An arginine on a strand is the residue to notice first at this site. It carries a full positive charge on a long, flexible arm, and it has greasy neighbors, so a binder has to satisfy charge and oil within a few ångströms. The target is Ribonuclease P protein component 1, part of the enzyme that trims the leader from precursor tRNAs. The binder is a nanobody, a single antibody domain that makes contact mainly through three loops, CDR1, CDR2 and CDR3.

The target chain: MKRLLRGELIGLEVRVSDSTHPGWIGIQGRVVDETRNMLFIEAEGKVKKIPKDTCQFEFRINSRWLKVDGKLLVGRPEDRIKKKIRSR
The starting nanobody: QVKLEESGGGLVQAGGSLRLSCAASERLDDDYPEAWFRQAPGAEREFVAVILAVLGLTYYADSVKGRFTISRDNAKVTVYLQMNNLKREDTAVYFCAVSNSGSLSVKRENFDYWGQGTQVTVSS

The predicted pose of the binder on its target:
Amino acid sequence: MKRLLRGELIGLEVRVSDSTHPGWIGIQGRVVDETRNMLFIEAEGKVKKIPKDTCQFEFRINSRWLKVDGKLLVGRPEDRIKKKIRSR
Amino acid sequence: QVKLEESGGGLVQAGGSLRLSCAASERLDDDYPEAWFRQAPGAEREFVAVILAVLGLTYYADSVKGRFTISRDNAKVTVYLQMNNLKREDTAVYFCAVSNSGSLSVKRENFDYWGQGTQVTVSS
Repeated sequence: MKRLLRGELIGLEVRVSDSTHPGWIGIQGRVVDETRNMLFIEAEGKVKKIPKDTCQFEFRINSRWLKVDGKLLVGRPEDRIKKKIRSR
Repeated sequence: QVKLEESGGGLVQAGGSLRLSCAASERLDDDYPEAWFRQAPGAEREFVAVILAVLGLTYYADSVKGRFTISRDNAKVTVYLQMNNLKREDTAVYFCAVSNSGSLSVKRENFDYWGQGTQVTVSS
């Protein structure tokens, strides 16, 4: 997918598998945006702002769930993939 | 099952650069993280860098961020660590590691396959 080639998380199916805030556990949907510290997940027609650094996420890739500690996602996409993709 | 062999270590002056290579005995899957750890004398093995290629994610220890870069070759049989602006504190044995669980982590216990290490010594 084009987003995967650029290291973007937008469009990936995601679920919150653990969190310091119990109310976020079990949220499942699609990533619609992200900032340095937040992941925006659309679930059931609503967009939820989920802090990256307090959650464990699982991303649906190739028919399986890849577990990612949210602390490892802190930062903008361009900073994470080493190669910056300049906006047009 | 995968066997890992590090190379490229050596003696280098502070401020210099070094590139470590980790050769895998078979092609590395994109959905499993690969990492570098290091161990200084008398210290515990500590996290340096990790890559999860399928998501285009890299992550670095604060002590090396901006100076070190983890990458893979196109054939997916080699993991690299480019080390720039080396400091005496970077002196350690460097280990390559691969997970078979698919969990992106900085913790050594989440990595299943390890190389034997390559020594990096940074002199003044």

Residues are counted straight along each chain, not by an antibody scheme. The arginine is the target's R64. Further along the same stretch come L66, K67, V68 and D69, then a helix with K71, L72 and L73. F59 and I61 add more hydrophobic surface, and R6 and G7 lie in a loop. Everything below, shapes and outcomes alike, is computed from predicted structures and judged at the interface; none of it is measured.

The first mutant carries Y32N in the binder's CDR1 and S103Y in its CDR3. The starting nanobody has no reliable predicted placement on the target, so what Y32 and S103 touch can't be said. Y32N and S103Y binding outlook: likely positive, by a large margin. The mutant becomes the template. N32 now hydrogen-bonds to the target's R64, while Y103 hydrogen-bonds to Q56 and D69 and lies against K67 and D69. A plausible reason is that tyrosine offers both a broad ring and a polar hydroxyl to a mixed surface, though the two mutations aren't separated.

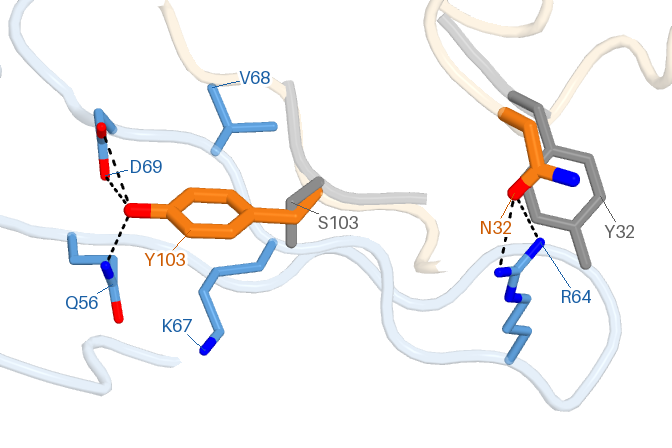
Y32N and S103Y with the target's Q56, R64, K67, V68 and D69; old side chains are gray, new ones orange and the target's residues blue. Each close-up shows one of several predicted models, with close polar atoms joined by dashes; only those that persist from model to model count as bonds in the text.

Next come S105T and V106T, both in CDR3. In the template, S105 only grazes the target's D69 and L72, and V106 rests on L72. Here's the takeaway for S105T plus V106T: predicted binding improves, and the pair joins the template. T105 now hydrogen-bonds to D69, and T106 still covers L72. Threonine can pair a hydroxyl with a small greasy methyl, which probably suits a spot between an acid and a leucine.

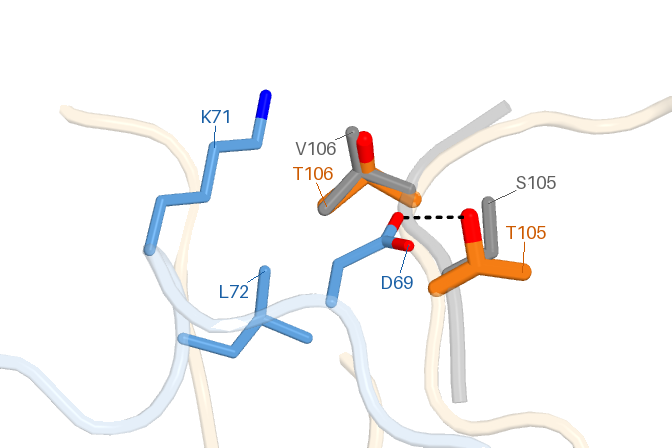
S105T and V106T beside the target's D69, K71 and L72.

The next mutant combines V54A in CDR2 with S101D and L104A in CDR3. V54 packs against the target's I61, S101 just brushes R64, and L104 pairs backbone to backbone with K67 and D69 while its side chain covers V68 and L72. With the template as the baseline, this trio is predicted to lower affinity for the target, so the template stays. A54 makes only faint contact, D101 makes no steady contact despite its charge, and A104 keeps the backbone pairing but loses L72. L57 moves onto L72, yet backbone hydrogen bonds from D31 and N100 to R64 disappear, as does Y103's bond to D69. Lost hydrophobic bulk is a likely contributor, but the blame can't be divided.

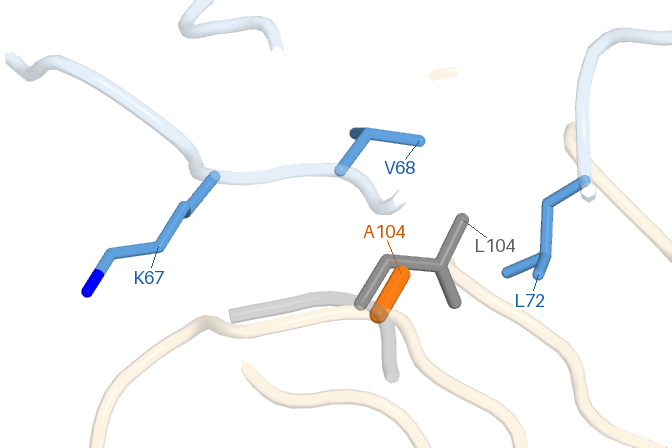
L104A with the target's K67, V68 and L72.

L52A in CDR2 and G102L in CDR3 follow. L52 has no steady contact with the target; G102 pairs backbone to backbone with K67. After L52A and G102L, the binder is predicted to hold on to the target far more loosely than the template does, and neither is kept. L102 covers R64, W65 and L66 and keeps the K67 pairing, but the whole binder shifts. D31 loses its contacts with R64 and L66, and N32 loses its hydrogen bond to R64. Leucine's bulk where glycine had no side chain may be what displaces the CDR1 contacts.

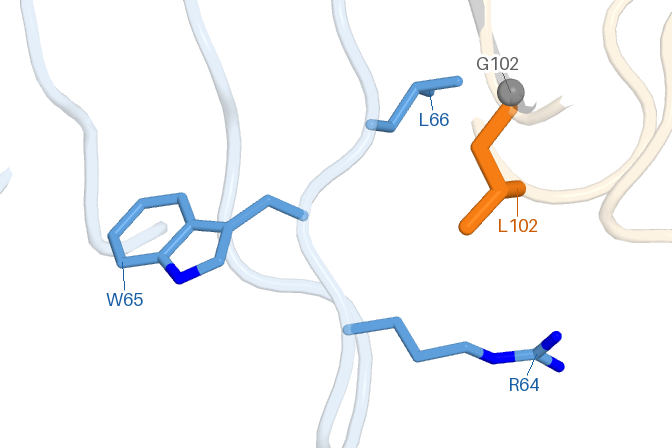
G102L next to the target's R64, W65 and L66.

Three CDR3 mutations come together next: N100D, Y103F and T106N. N100's backbone hydrogen-bonds to the target's R64, Y103 bonds to Q56 and D69 while packing on K67 and D69, and T106 covers L72. As for N100D, Y103F and T106N, the binder is expected to end up binding about as well as before. The template is unchanged. F103 loses the hydroxyl's bonds but spreads over Q56, K67, V68 and D69. D100 barely meets R64, S101's backbone bonds to R64 instead, and N106 stays on L72. The aromatic ring may make up for much of the missing hydroxyl.

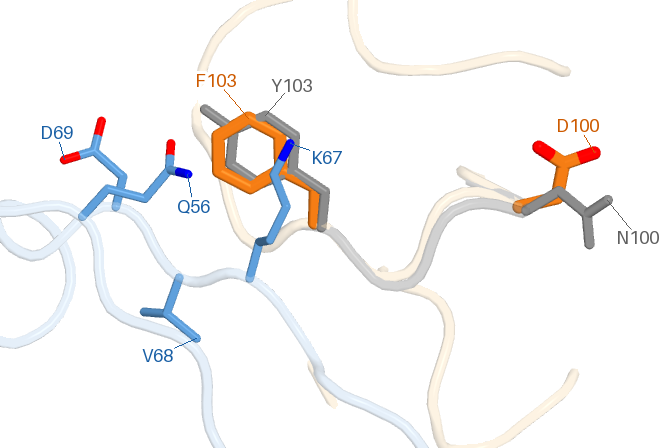
Y103F and N100D with the target's Q56, K67, V68 and D69.

Y59W in CDR2 is paired with L104I in CDR3. Y59 lies on the target's L72, close to L104, which covers V68 and L72 and pairs with the backbone of K67 and D69. Y59W and L104I binding outlook: likely negative, and heavily so, leaving the template as it was. The mutant has no dependable predicted placement, so there are no new contacts to read and no way to tell which mutation does the harm.

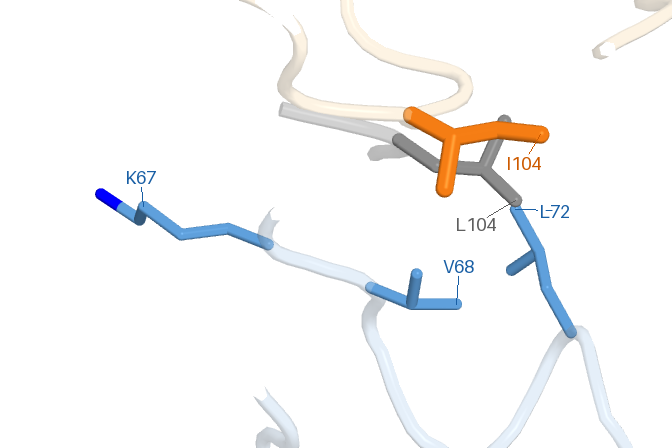
L104I by the target's K67, V68 and L72.

S99N now joins L104A, both in CDR3. S99 has no steady contact with the target, and L104 has the contacts just described. Here's the takeaway for S99N plus L104A: predicted binding improves, and both enter the template. N99 still touches nothing steadily. A104 keeps its backbone pairing and its contact with V68 but gives up L72, which L57 then covers. T106 swaps its packing on L72 for a hydrogen bond to K71, while the backbone bonds from D31 and N100 to R64 are lost. Perhaps the smaller alanine leaves room for L57, but the same move appears in the losing V54A mutant, so the contacts don't fully explain the gain.

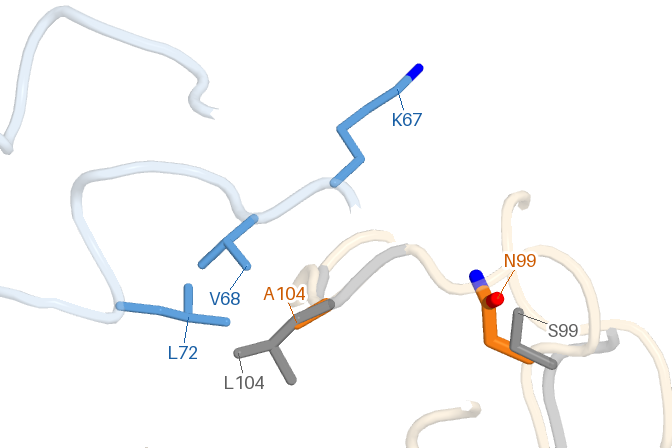
L104A and S99N with the target's K67, V68 and L72.

The next mutant has G56S in CDR2 and Y103L in CDR3. G56 faintly touches the target's R6, G7 and R80; Y103 has its bonds to Q56 and D69 and its packing on K67 and D69. With the template as the baseline, G56S and Y103L are predicted to lower affinity for the target sharply. The template stands. S56 grazes only G7, L103 covers only K67, and T105's hydrogen bond to D69 goes too. Leucine has neither the ring nor the hydroxyl. Since phenylalanine held steady here, the missing ring is the likelier loss.

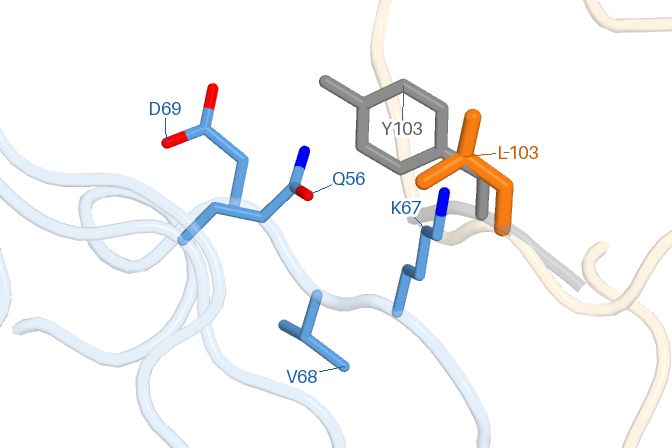
Y103L with the target's Q56, K67, V68 and D69.

A104F and T105I are neighbors in CDR3. A104 pairs with the backbone of the target's K67 and D69 and touches V68; T105 hydrogen-bonds to D69. After A104F and T105I, the binder is predicted to hold on to the target far more loosely than the template does, so neither is carried forward. No trustworthy placement remains to show new contacts. Isoleucine's side chain can't hydrogen-bond to D69, which may contribute, but A104F isn't tested alone.

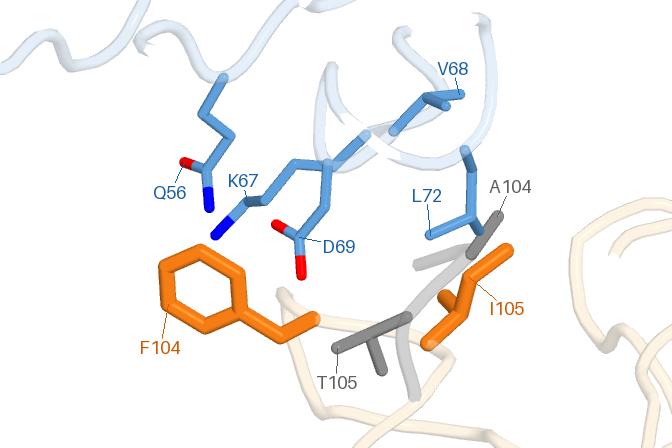
A104F and T105I laid onto the earlier design's pose, with the target's Q56, K67, V68, D69 and L72.

A104K and K107N alter CDR3 again. A104 has the same contacts as before, and K107 just reaches the target's D69. As for A104K and K107N, the binder is expected to end up binding much worse, and the template is kept. Again the predicted placement is too uncertain to describe contacts. Lysine at 104 would bring positive charge to a place near K67 and K71, a plausible source of repulsion.

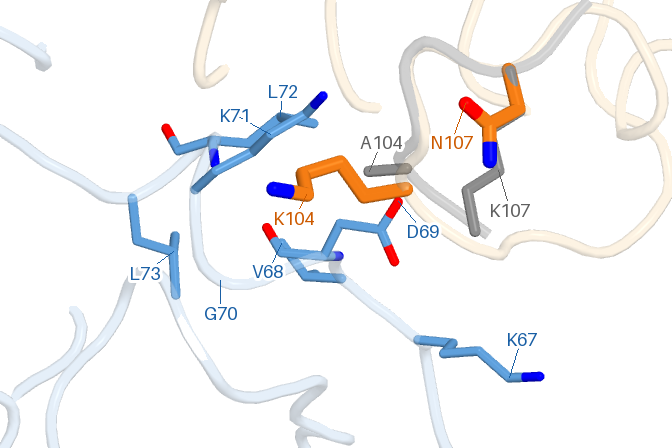
A104K and K107N laid onto the earlier design's pose, near the target's K67, V68, D69, K71 and L72.

Two CDR1 mutations, D31W and N32Q, come with T58D in CDR2. D31 packs on the target's R64 and L66, N32 hydrogen-bonds to R64, and T58 lightly touches R80 and K82. D31W, N32Q and T58D binding outlook: likely negative. The template doesn't change. W31 reaches I61 as well as R64 and L66, and D58 forms a salt bridge with K84. But Q32 loses R64, G102 loses its pairing with K67, and Y103 and T105 both lose their bonds to D69. Extra greasy contact and one new salt bridge apparently don't repay the lost polar contacts.

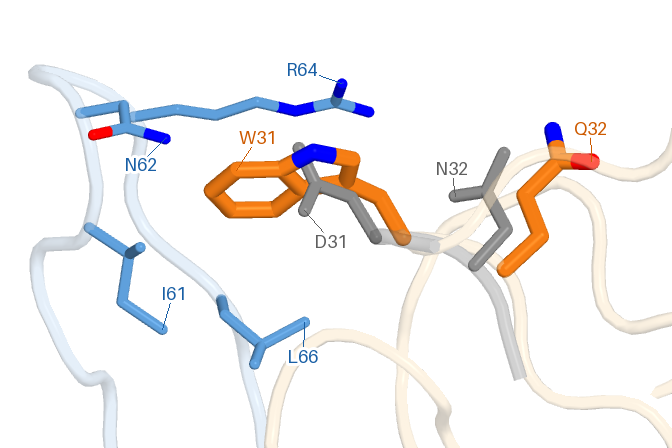
D31W and N32Q by the target's I61, R64 and L66.

L55P in CDR2 is tried with S101T in CDR3. L55 pairs backbone to backbone with the target's G7 and packs on I61, while S101 only brushes R64. Here's the takeaway for L55P plus S101T: predicted binding deteriorates badly, and the template remains. The mutant has no clear placement. Proline lacks the backbone N–H of other residues, so it is a poor candidate for the pairing with G7, though S101T's share is unknown.

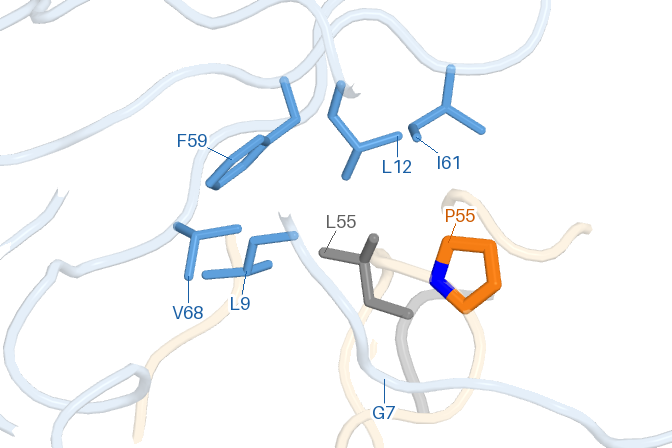
L55P near the target's G7, F59, I61 and V68.

The next mutant holds D29S in CDR1, G56W in CDR2 and A104F in CDR3. D29 barely meets the target's R64, G56 faintly touches R6, G7 and R80, and A104 pairs with K67 and D69 and covers V68. With the template as the baseline, the trio is predicted to raise affinity for the target, and all three are carried forward. W56 packs on R6 and G7, and F104 keeps the backbone pairing while covering both V68 and L72. L55 reaches F59, and T106 returns to L72, giving up its bond to K71. S29 makes no steady contact. The added aromatic surface is a likely help, though A104F failed alongside T105I, so its company matters.

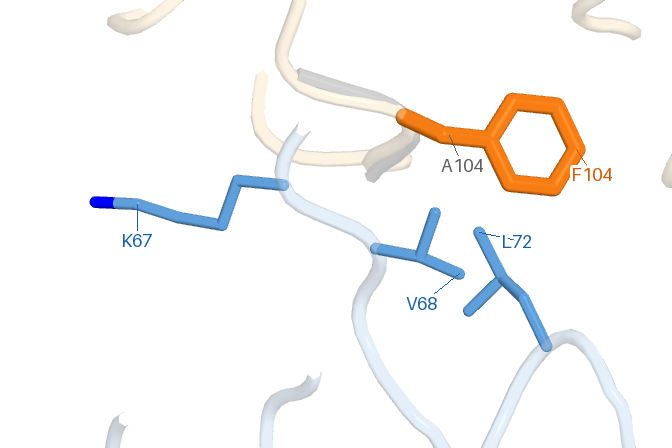
A104F with the target's K67, V68 and L72.

N100Q, G102Y and T106R all fall in CDR3. N100's backbone bonds to the target's R64, G102 pairs with the backbone of K67, and T106 covers L72. After N100Q, G102Y and T106R, the binder is predicted to hold on to the target more loosely than the template does, which therefore stays. Y102 gains a hydrogen bond to R64 and packs on R64 and L66, but D31 loses its packing there and N32 its bond to R64. Q100 has no steady contact. R106 covers K71 and L72, but its charge sits close to K71's like charge, a probable cost.

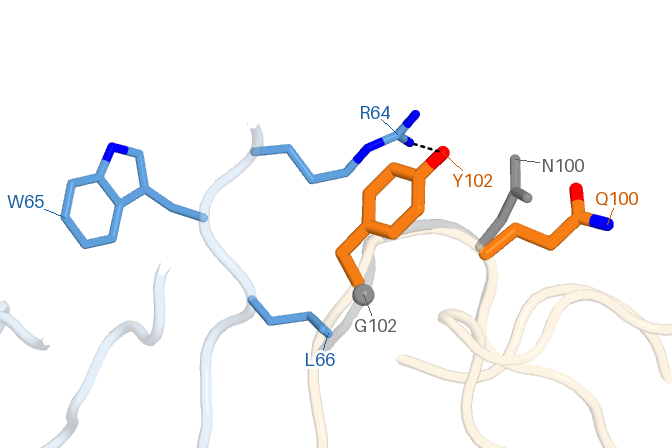
G102Y and N100Q with the target's R64, W65 and L66.

F104V and T106L change two CDR3 residues that both cover the target's L72; F104 also packs on V68 and pairs with the backbone of K67 and D69. As for F104V and T106L, the binder is expected to end up binding far worse, and the template holds. V104 still touches V68 and L72 but pairs only with K67. L106 stays on L72, W56 loses R6, and Y103 loses D69. Valine's smaller side chain may support this corner less well, though T106L could share the blame.

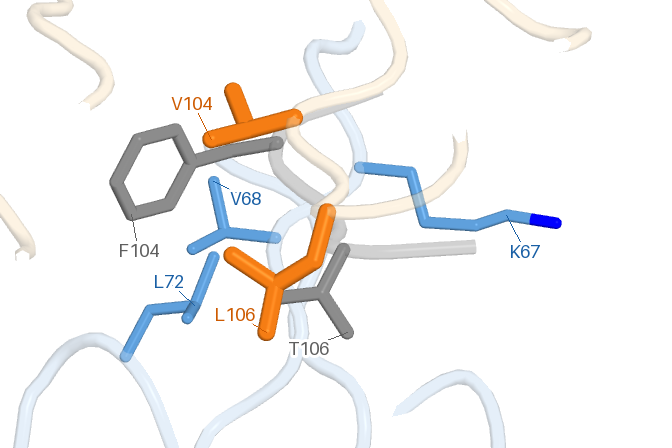
F104V and T106L beside the target's K67, V68 and L72.

N32L in CDR1 meets F104Y in CDR3. N32 hydrogen-bonds to the target's R64, and F104 has its backbone pairing and its cover over V68 and L72. N32L and F104Y binding outlook: likely negative. The template is retained. Y104 keeps all of F104's contacts, but L32 has no steady one. D31 loses its packing on R64, G102 its pairing with K67, and Y103 its bond to D69, though Y103 gains packing on Q56 and V68. Leucine can't replace asparagine's polar contact with R64, a likely part of the loss.

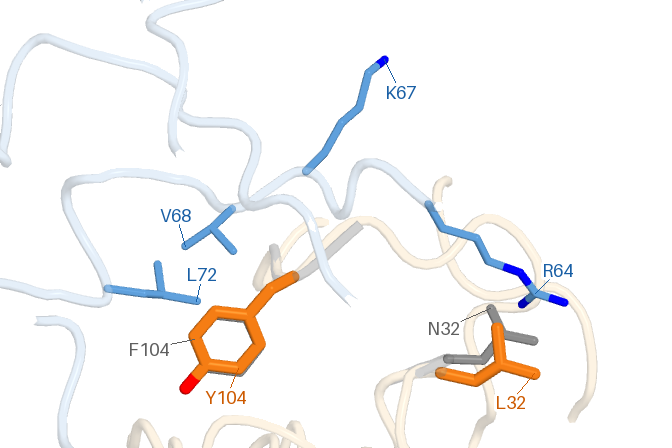
F104Y and N32L with the target's R64, K67, V68 and L72.

The best design overall is therefore the mutant that brought in D29S, G56W and A104F, on top of Y32N, S99N, S103Y, S105T and V106T. It is predicted to bind far better than the starting nanobody, and its placement is predicted with confidence.

The final nanobody: QVKLEESGGGLVQAGGSLRLSCAASERLSDDNPEAWFRQAPGAEREFVAVILAVLWLTYYADSVKGRFTISRDNAKVTVYLQMNNLKREDTAVYFCAVNNSGYFTTKRENFDYWGQGTQVTVSS

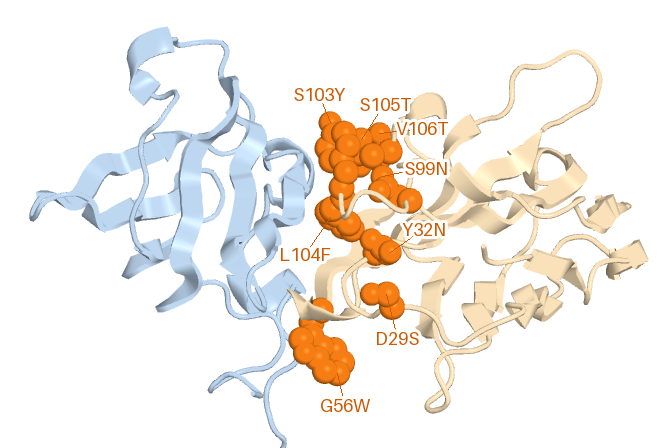
The whole final complex, with the target in pale blue, the binder in pale orange and the side chains that differ from the start as orange spheres.

What does this target want from a binder? At R64, the predictions favor small polar or acidic CDR1 side chains: N32 hydrogen-bonds to it, and D31 forms a salt bridge. Every mutant that replaces N32 with glutamine or leucine loses that bond and does worse, always with other mutations present.

Along K67 to D69, they favor a CDR3 that pairs through its backbone and puts an aromatic at 103. Tyrosine is in the best design, phenylalanine roughly matches it, and leucine accompanies a large loss. Glycine looks best at 102, since both bulkier choices disturb the contacts with R64. Threonine at 105 suits D69.

Over V68 and L72, phenylalanine at 104 is favored in the final setting, and alanine works in one setting but not another. Isoleucine, valine and lysine there all come with heavy predicted losses, never in isolation. At 106, threonine serves well against L72, and a positive charge near K71 looks unwise.

In CDR2, the predictions favor greasy side chains at 54, 55 and 57 for I61, F59, V68 and L73, with tryptophan at 56 over R6 and G7. Proline at 55 is best avoided. The broad lesson is to cover the greasy patches without giving up the polar contacts to R64 and D69.